The binder covers a mixed surface on its target, a Pseudomonas protein of the SMI1/KNR4 (SUKH-1) family. Strand, loop and helix together supply a hydrophobic patch, and around it lies a polar rim rich in acidic side chains, with some lysine and arginine among them.

Target sequence: MNSNVKNKLKLIAIKKSEEGRFLPNGVDEVELSVFLSSCKAELGGEPPQDYLEFLKLHNGLTVEGVFVYSTKRLPIVGSTAKTLAFVEMNVISRDVEELKGFLVFGDSDQDEYVLDLSTGMYQVRDKQAFDNVYEEFECFDDLLLFMLDLALRRIG

Starting minibinder, 74 residues: GVTLEEIIRMLQELAAYYRLDPEFQFFSNIIIIAIRDGKFDEADKHFANLAESFPNGKLGIAYGLFKQWKEENR

The predicted pose of the binder on its target:
Amino acid sequence: MNSNVKNKLKLIAIKKSEEGRFLPNGVDEVELSVFLSSCKAELGGEPPQDYLEFLKLHNGLTVEGVFVYSTKRLPIVGSTAKTLAFVEMNVISRDVEELKGFLVFGDSDQDEYVLDLSTGMYQVRDKQAFDNVYEEFECFDDLLLFMLDLALRRIG
Amino acid sequence: GVTLEEIIRMLQELAAYYRLDPEFQFFSNIIIIAIRDGKFDEADKHFANLAESFPNGKLGIAYGLFKQWKEENR
């Protein structure tokens, strides 16, 4: 995992702990194995290794309206809401023709965070006009850094 | 009558209100994309589920207007 990712996650965790809130625990090996089998069965392949490394540290993320999907729907501490499950959301997204060529890792009120399967590039796309690509990255960790920066700006 | 753009705008306002709710954010977007793609039965399915999951009067009105639009444009 990129050291900048680790550093930003630590900073977010510190700031959230001041509010009595905590980032999710990492996924265990048994759940990860079940998750990978589900990805193969439902989505035709494994998700990127960088995403799996993130899940081992935190099984999803829900900070200031910036969402990274988890292996399954999990309760959010201090809320009635739950995290969204990566496989479930990608199966549903593929009912929409425009989204069939992508893996979706998360979203916010402004953006969709995706892997374009045709190019192998990770992208920040406009939620309202999906054809608009704001940022493009070669790896998941750089996409994740963009998302963590947004979350940190919203924390203040 | 009510237009699809007016219904989409209502959903966008509700999405701003529910900015911190992952389920609302995801499904409101799926509904809007489906409407813009002309996939009205798919939009109806997700709209109905969202309205049932979130007891909000404005959302109920938006869904009712969408169903009326669908009937008038059959």

All structures and effects described here come from computational prediction, and none has been confirmed by experiment.

The starting binder meets the target mainly through its second helix. Its Pro22, Gln25, Phe26, Phe27 and Ile33 cover the patch, which includes the target's Phe67, Leu84, Met89, Ile92 and Val96, while its Glu23, Asn29 and Arg36 make polar contacts at the rim. Each step applies one or two substitutions to the running best and is judged against it. Every binder residue discussed is numbered below 50, and every target residue above 60.

## Step 1: Gln12Tyr/His46Met

Gln12Tyr/His46Met is predicted to impair binding severely. In the starting design, Gln12 of the first helix rests against the target's Gln128, and His46 of the third helix grazes Ile92. The variant cannot be placed reliably on the target, so neither substitution can be singled out as the cause.

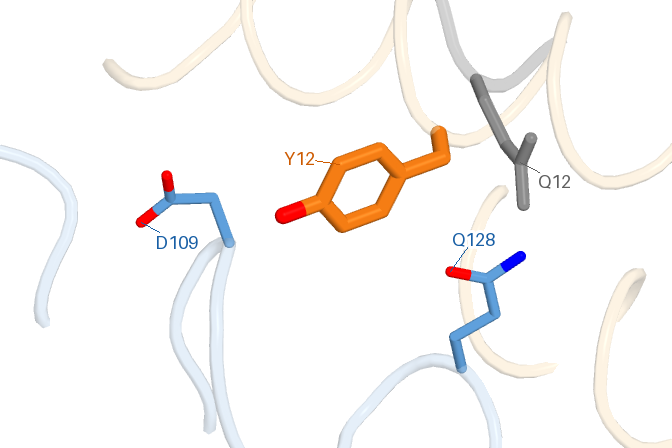
Gln12Tyr beside target Asp109 and Gln128, with the old side chain in gray, the new one in orange and target residues in blue. These views use one predicted model apiece and draw its polar contacts as dashes; the text counts only contacts that most of the models share.

## Step 2: Arg19Asp/Pro22Glu

With Arg19Asp/Pro22Glu, predicted binding is greatly reduced, and no dependable complex emerges. Arg19, in the loop before the second helix, lies near the target's like-charged Arg154, and Pro22 sits against Phe67, Ile76 and Leu84. Burying a carboxylate among those hydrophobic side chains is a plausible cost, although Asp19 may also contribute.

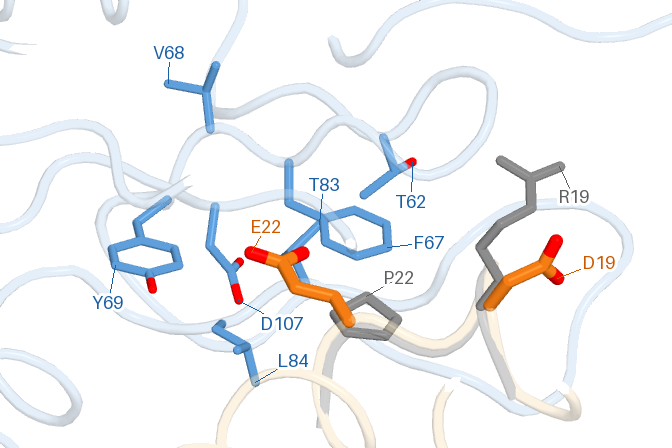
Arg19Asp/Pro22Glu, superimposed on the earlier design's pose, with target Phe67, Tyr69, Leu84 and Asp107.

## Step 3: Arg19Ile/Ile33Leu

Arg19Ile/Ile33Leu is favored by the calculation and becomes the running best. Ile19 removes the positive charge near the target's Arg154 and lies against Asp109. On the second helix, Leu33 keeps the contact with Val96 but loses Leu99. Elsewhere, Pro22 parts from Ile76, and the binder's Asp37 is no longer close to the target's Glu98. Relief of charge repulsion may explain the gain, but the shares of the two substitutions are unknown.

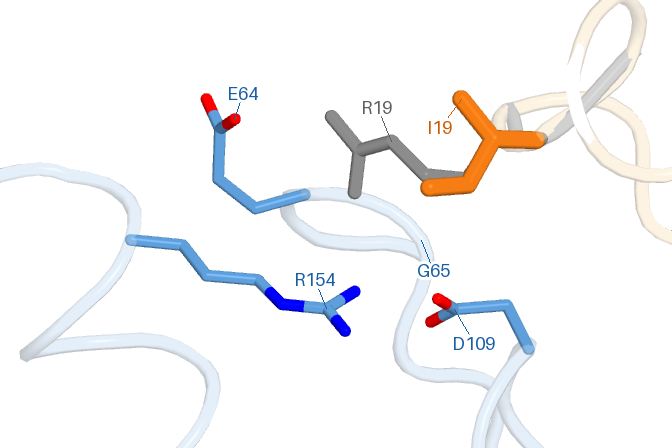
Arg19Ile with target Glu64, Gly65, Asp109 and Arg154.

## Step 4: Asp21Met

The calculation strongly disfavors Asp21Met, leaving the binder's placement uncertain. Asp21 only brushes the target's Phe67 and Ala81, so its contacts do not explain the loss. An aspartate just before a helix often caps the exposed backbone amides, and such a role within the binder is possible here.

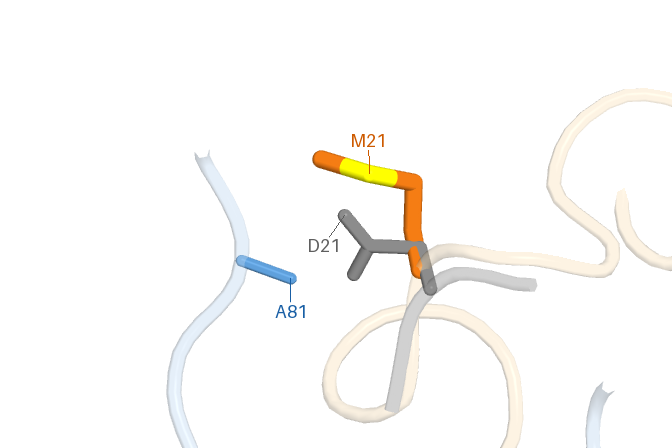
Asp21Met next to target Ala81.

## Step 5: Pro22Leu

Pro22Leu sharply reduces predicted binding. In the running best, Pro22 sits at the start of the second helix against the target's Phe67 and Leu84; with leucine, no trustworthy arrangement is found. Hydrophobicity alone seems insufficient, and the compact ring or restrained backbone of proline may be what suits this site.

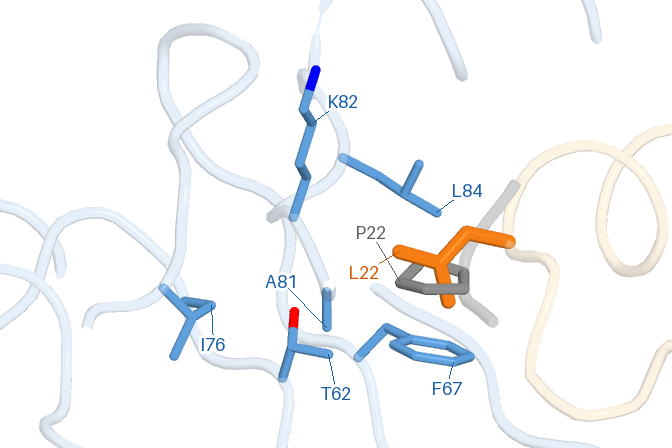
Pro22Leu among target Phe67, Ile76, Ala81 and Leu84.

## Step 6: Asp21Asn

Asp21Asn is predicted to impair binding. Asparagine makes the same glancing contact with the target's Phe67 and Ala81, and Pro22 even regains Ile76, so the interface offers no clear cause. Weaker helix capping by the neutral amide is one possibility. Asp21 stays.

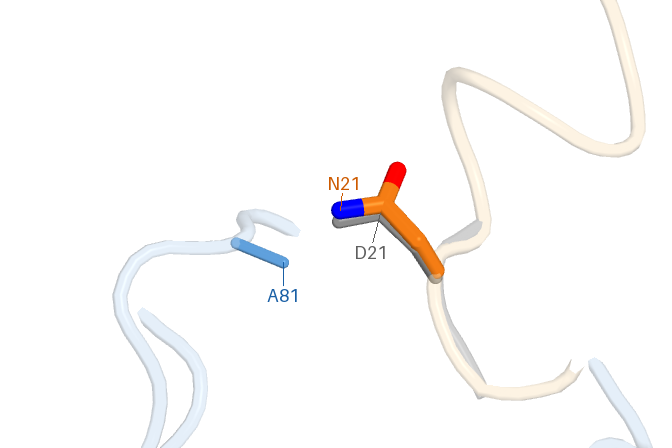
Asp21Asn next to target Ala81.

## Step 7: Leu20Met

Leu20Met leaves predicted binding essentially unchanged. Either side chain at this loop position leans on the target's Glu64, and a renewed contact between Leu33 and the target's Leu99 brings no evident benefit. The two nonpolar residues appear interchangeable, and the running best keeps leucine.

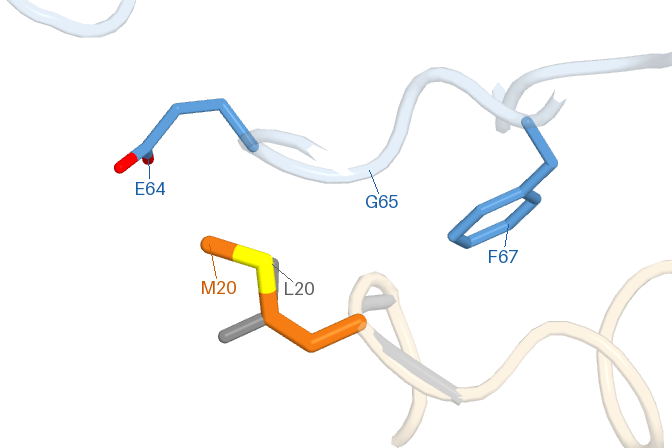
Leu20Met with target Glu64, Gly65 and Phe67.

## Step 8: Glu42Lys

With Glu42Lys, predicted binding is improved, and the substitution is carried forward. Glu42, on the third helix, has no lasting contact with the target, whereas Lys42 lies along Asp95 and forms a salt bridge with it. Leu33 also regains Leu99. In exchange, the binder's Lys45 gives up its own bridge to Asp95, and Gln12 loses a hydrogen bond to Gln128. Replacing a negative charge with a positive one beside this acidic stretch probably outweighs those losses.

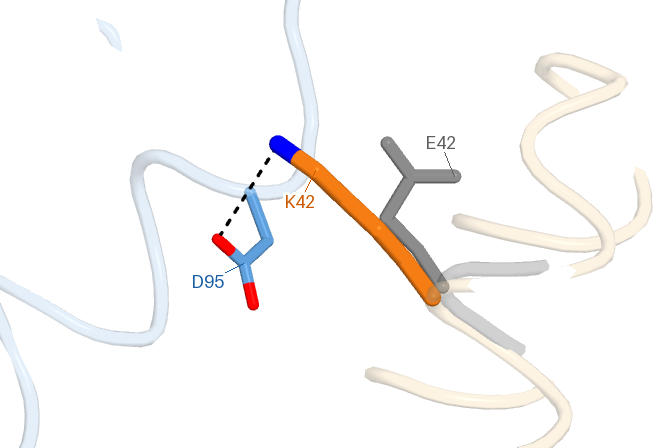
Glu42Lys and target Asp95.

## Step 9: Phe26Leu

Phe26Leu is heavily disfavored by the calculation, which yields no well-defined complex. Phe26 occupies the middle of the interface, where its ring spans the target's Leu84, Met89 and Ile92. Leucine is also hydrophobic, but it is smaller and lacks a flat face, so it presumably cannot fill the same space.

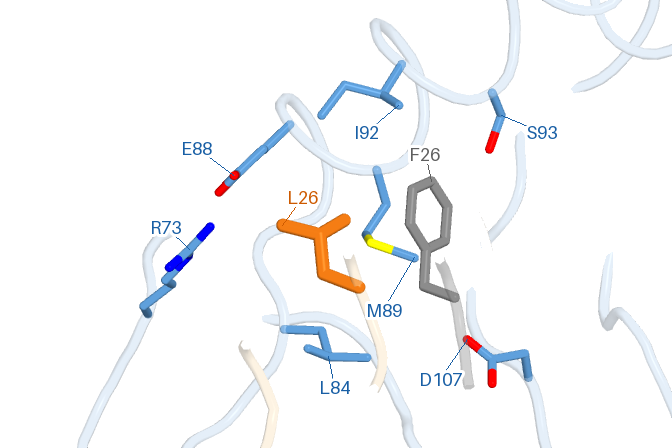
Phe26Leu with target Leu84, Met89, Ile92 and their neighbors.

## Step 10: Asp37Glu

Asp37Glu is predicted to improve binding and joins the running best. At the end of the second helix, Asp37 hydrogen-bonds to the backbone of the target's Glu97. Glutamate, longer by a methylene, bonds to the backbone of both Glu97 and Glu98 and settles against Val96 and Glu97. The binder's Ile30 now meets Val96 as well, and Gln12 re-engages Gln128. The added reach seems to be worth the nearness of the like-charged Glu98 side chain.

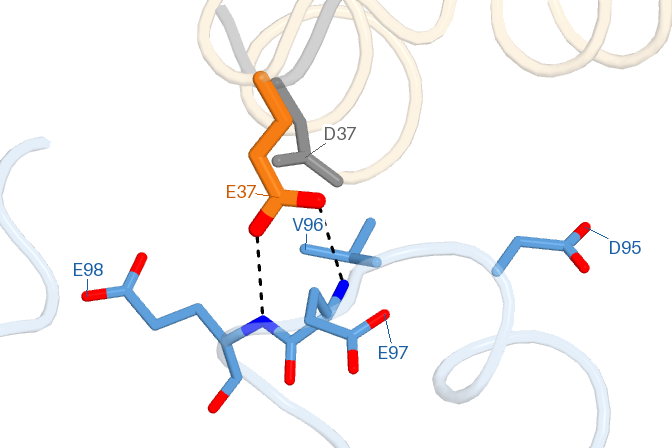
Asp37Glu with target Asp95, Val96, Glu97 and Glu98.

## Step 11: Gln25Arg/Leu33Lys

After Gln25Arg/Leu33Lys, predicted binding is about the same, and the pair is not kept. Arg25 retains glutamine's contact with the target's Phe67, forms a salt bridge with Asp107 and bonds to the backbone of Gly65 and Asp107. Lys33 still touches Val96, reaches Leu99 and pairs with Glu98 and Glu112. Meanwhile, the binder's Gln12 and Arg36 lose contacts with Gln128, and Leu20 leaves Glu64. These losses, with the cost of stripping water from charged groups, may cancel the new salt bridges.

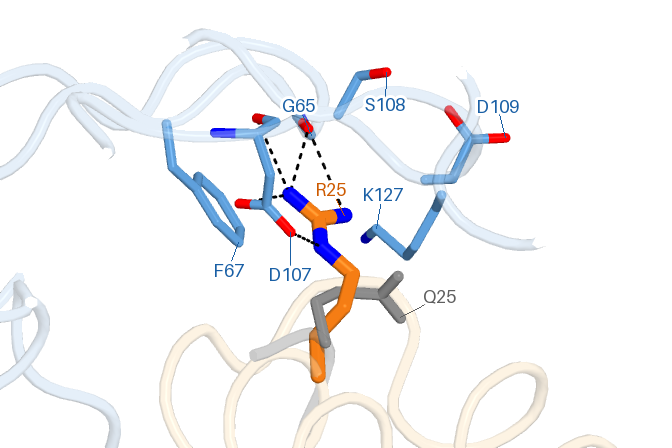
Gln25Arg with target Gly65, Phe67, Asp107, Asp109 and Lys127.

## Step 12: Asp21Tyr/Asn29Tyr

Asp21Tyr/Asn29Tyr makes no appreciable difference to predicted binding and is set aside. Tyr21 makes fuller contact with the target's Ala81 than aspartate does. Tyr29, midway along the second helix, lies against Glu112 and Lys127 but lacks the hydrogen bonds that asparagine makes to them. Added packing may compensate for lost polar interactions, or one substitution may mask the other. Whatever Asp21 contributes, it is replaceable in this combination.

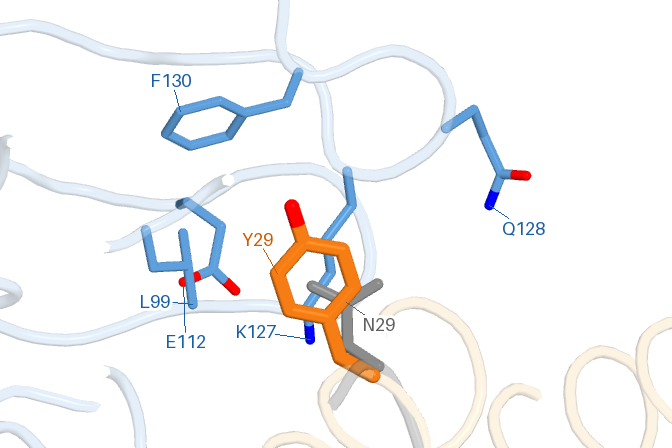
Asn29Tyr with target Leu99, Glu112, Lys127 and Gln128.

## Step 13: Leu20Asp

The calculation is indifferent to Leu20Asp, so leucine remains. Aspartate trades the contact with the target's Glu64 for a hydrogen bond to the backbone of Gly65. Tolerance of a charge suggests that this loop position stays partly exposed to water.

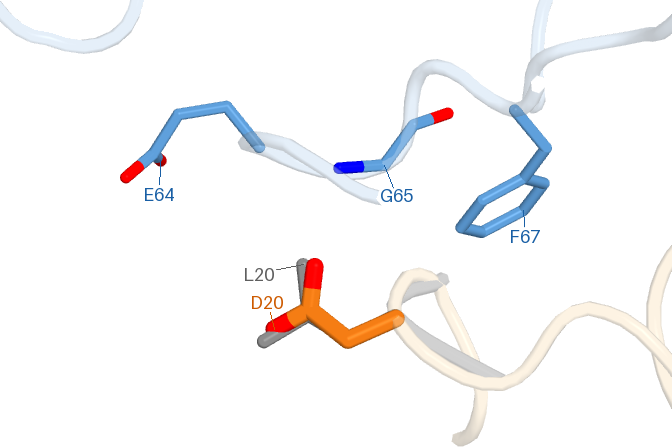
Leu20Asp with target Glu64, Gly65 and Phe67.

## Step 14: Glu37Val

Glu37Val reduces predicted binding. Valine cannot make glutamate's hydrogen bonds to the target backbone at Glu97 and Glu98, and it only skims Val96. The binder's Ile30 also loses Val96, and its Lys39 loses a salt bridge to Glu97. Taken with the aspartate variant, this suggests that position 37 benefits from both length and a hydrogen-bond acceptor.

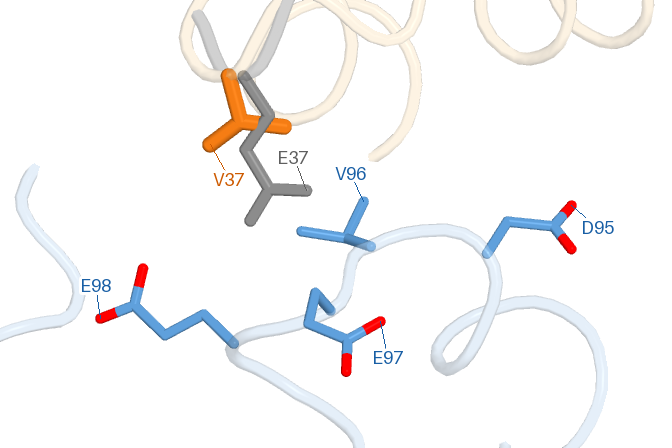
Glu37Val with target Asp95, Val96, Glu97 and Glu98.

## Step 15: Gln12Glu/Phe26Glu

Gln12Glu/Phe26Glu is predicted to impair binding greatly, and the binder has no reliable position on the target. In the running best, Gln12 hydrogen-bonds to the target's Gln128, and Phe26 covers Leu84, Met89 and Ile92. A charge in place of that ring is the likelier cause, given the result for Phe26Leu, but an effect of Glu12 cannot be excluded.

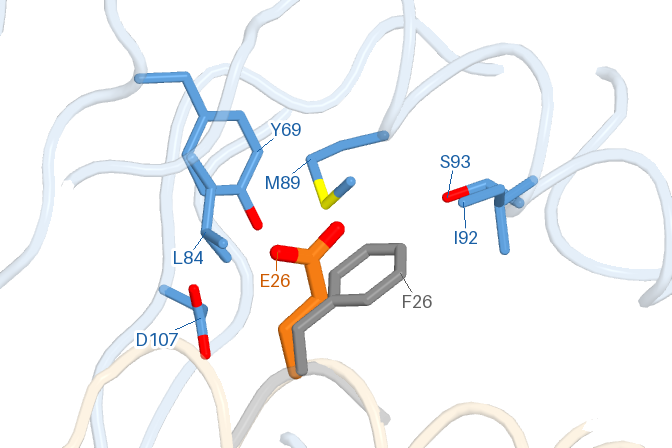
Phe26Glu, superimposed on the earlier design's pose, with target Leu84, Met89, Ile92 and Asp107.

## Step 16: Glu23Trp/Phe27Tyr

Glu23Trp/Phe27Tyr is disfavored by the calculation. Early in the second helix, Glu23 forms a salt bridge with the target's Arg73. Tryptophan instead spreads over Arg73, Leu84 and Met89 and bonds to the backbone of Lys82, while Tyr27 keeps phenylalanine's contact with Ile92. The lost charge pair or the new hydroxyl beside a hydrophobic surface could be responsible; this step does not separate them.

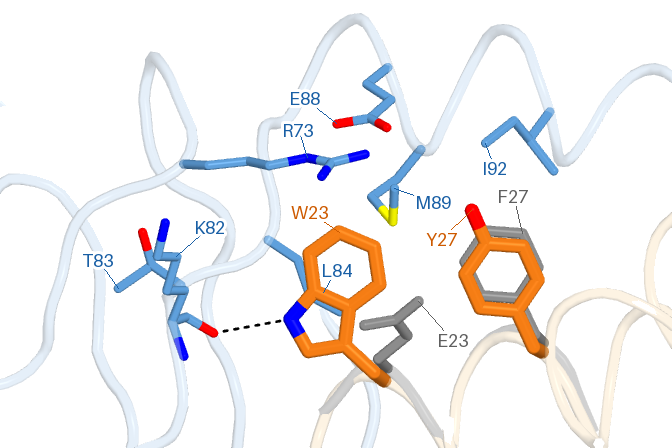
Glu23Trp/Phe27Tyr with target Arg73, Lys82, Leu84, Met89 and Ile92.

## Step 17: Gln25His

With Gln25His, predicted binding is reduced. Histidine preserves the contact with the target's Phe67 and adds Asp109, so lost contacts are not the explanation. A rigid ring may fit this border between patch and rim less well than flexible glutamine or arginine.

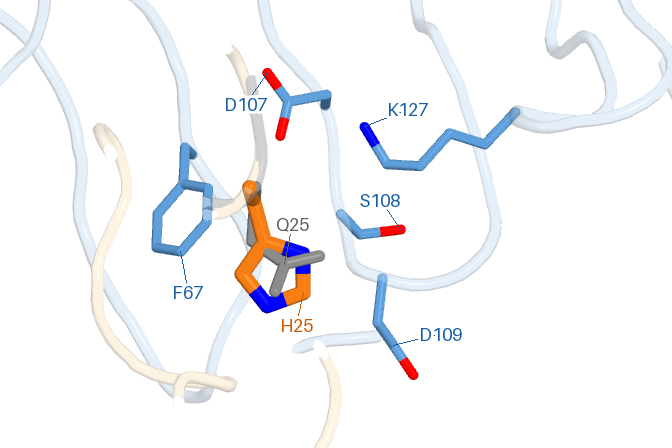
Gln25His with target Phe67, Asp107, Asp109 and Lys127.

## Step 18: Leu20Phe

Leu20Phe is roughly neutral for predicted binding and is not adopted. The ring rests on the target's Glu64, as leucine does, and extends to Gly65. Since methionine, aspartate and phenylalanine all fare much like leucine, side-chain identity seems to matter little here.

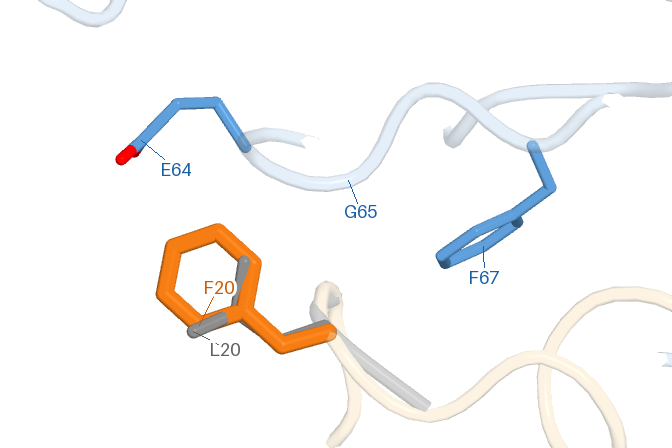
Leu20Phe with target Glu64, Gly65 and Phe67.

## The best design and what the target prefers

The best design of the series carries Arg19Ile/Ile33Leu/Asp37Glu/Glu42Lys. Its predicted binding is greatly improved over the start, and its interface is modelled with confidence.

Final sequence: GVTLEEIIRMLQELAAYYILDPEFQFFSNIIILAIREGKFDKADKHFANLAESFPNGKLGIAYGLFKQWKEENR

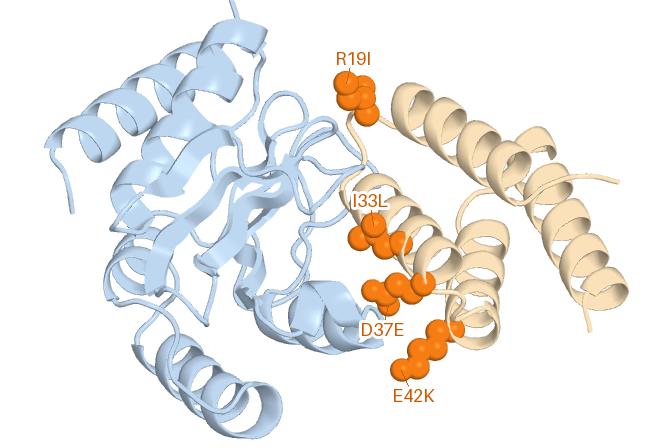
The whole final complex, with the target in pale blue, the binder in pale orange and the side chains that differ from the start as orange spheres.

The predictions favor a helix that fits the target's hydrophobic patch closely, with proline at binder position 22 against Phe67, Ile76 and Leu84, and phenylalanine at 26 against Leu84, Met89 and Ile92. The binder's Phe27, Ile30 and Leu33 continue this nonpolar face over Ile92 and Val96, and its flexible Gln25 lies on Phe67.

At the rim, they favor glutamate at 37 to reach the target backbone at Glu97 and Glu98, and lysine at 42 to pair with Asp95. Uncharged Ile19, in place of an arginine near the target's Arg154, is favored in combination with Leu33. Position 20 accepts varied side chains.

The predictions argue most strongly against replacing Pro22 or Phe26, even with leucine, and against Asp21Met and Gln12Tyr/His46Met. They also disfavor asparagine at 21, histidine at 25, valine at 37 and Glu23Trp/Phe27Tyr, which sacrifices the salt bridge to the target's Arg73. Extra bulk or additional salt bridges bring no assured gain in predicted binding, particularly when they displace contacts already in place.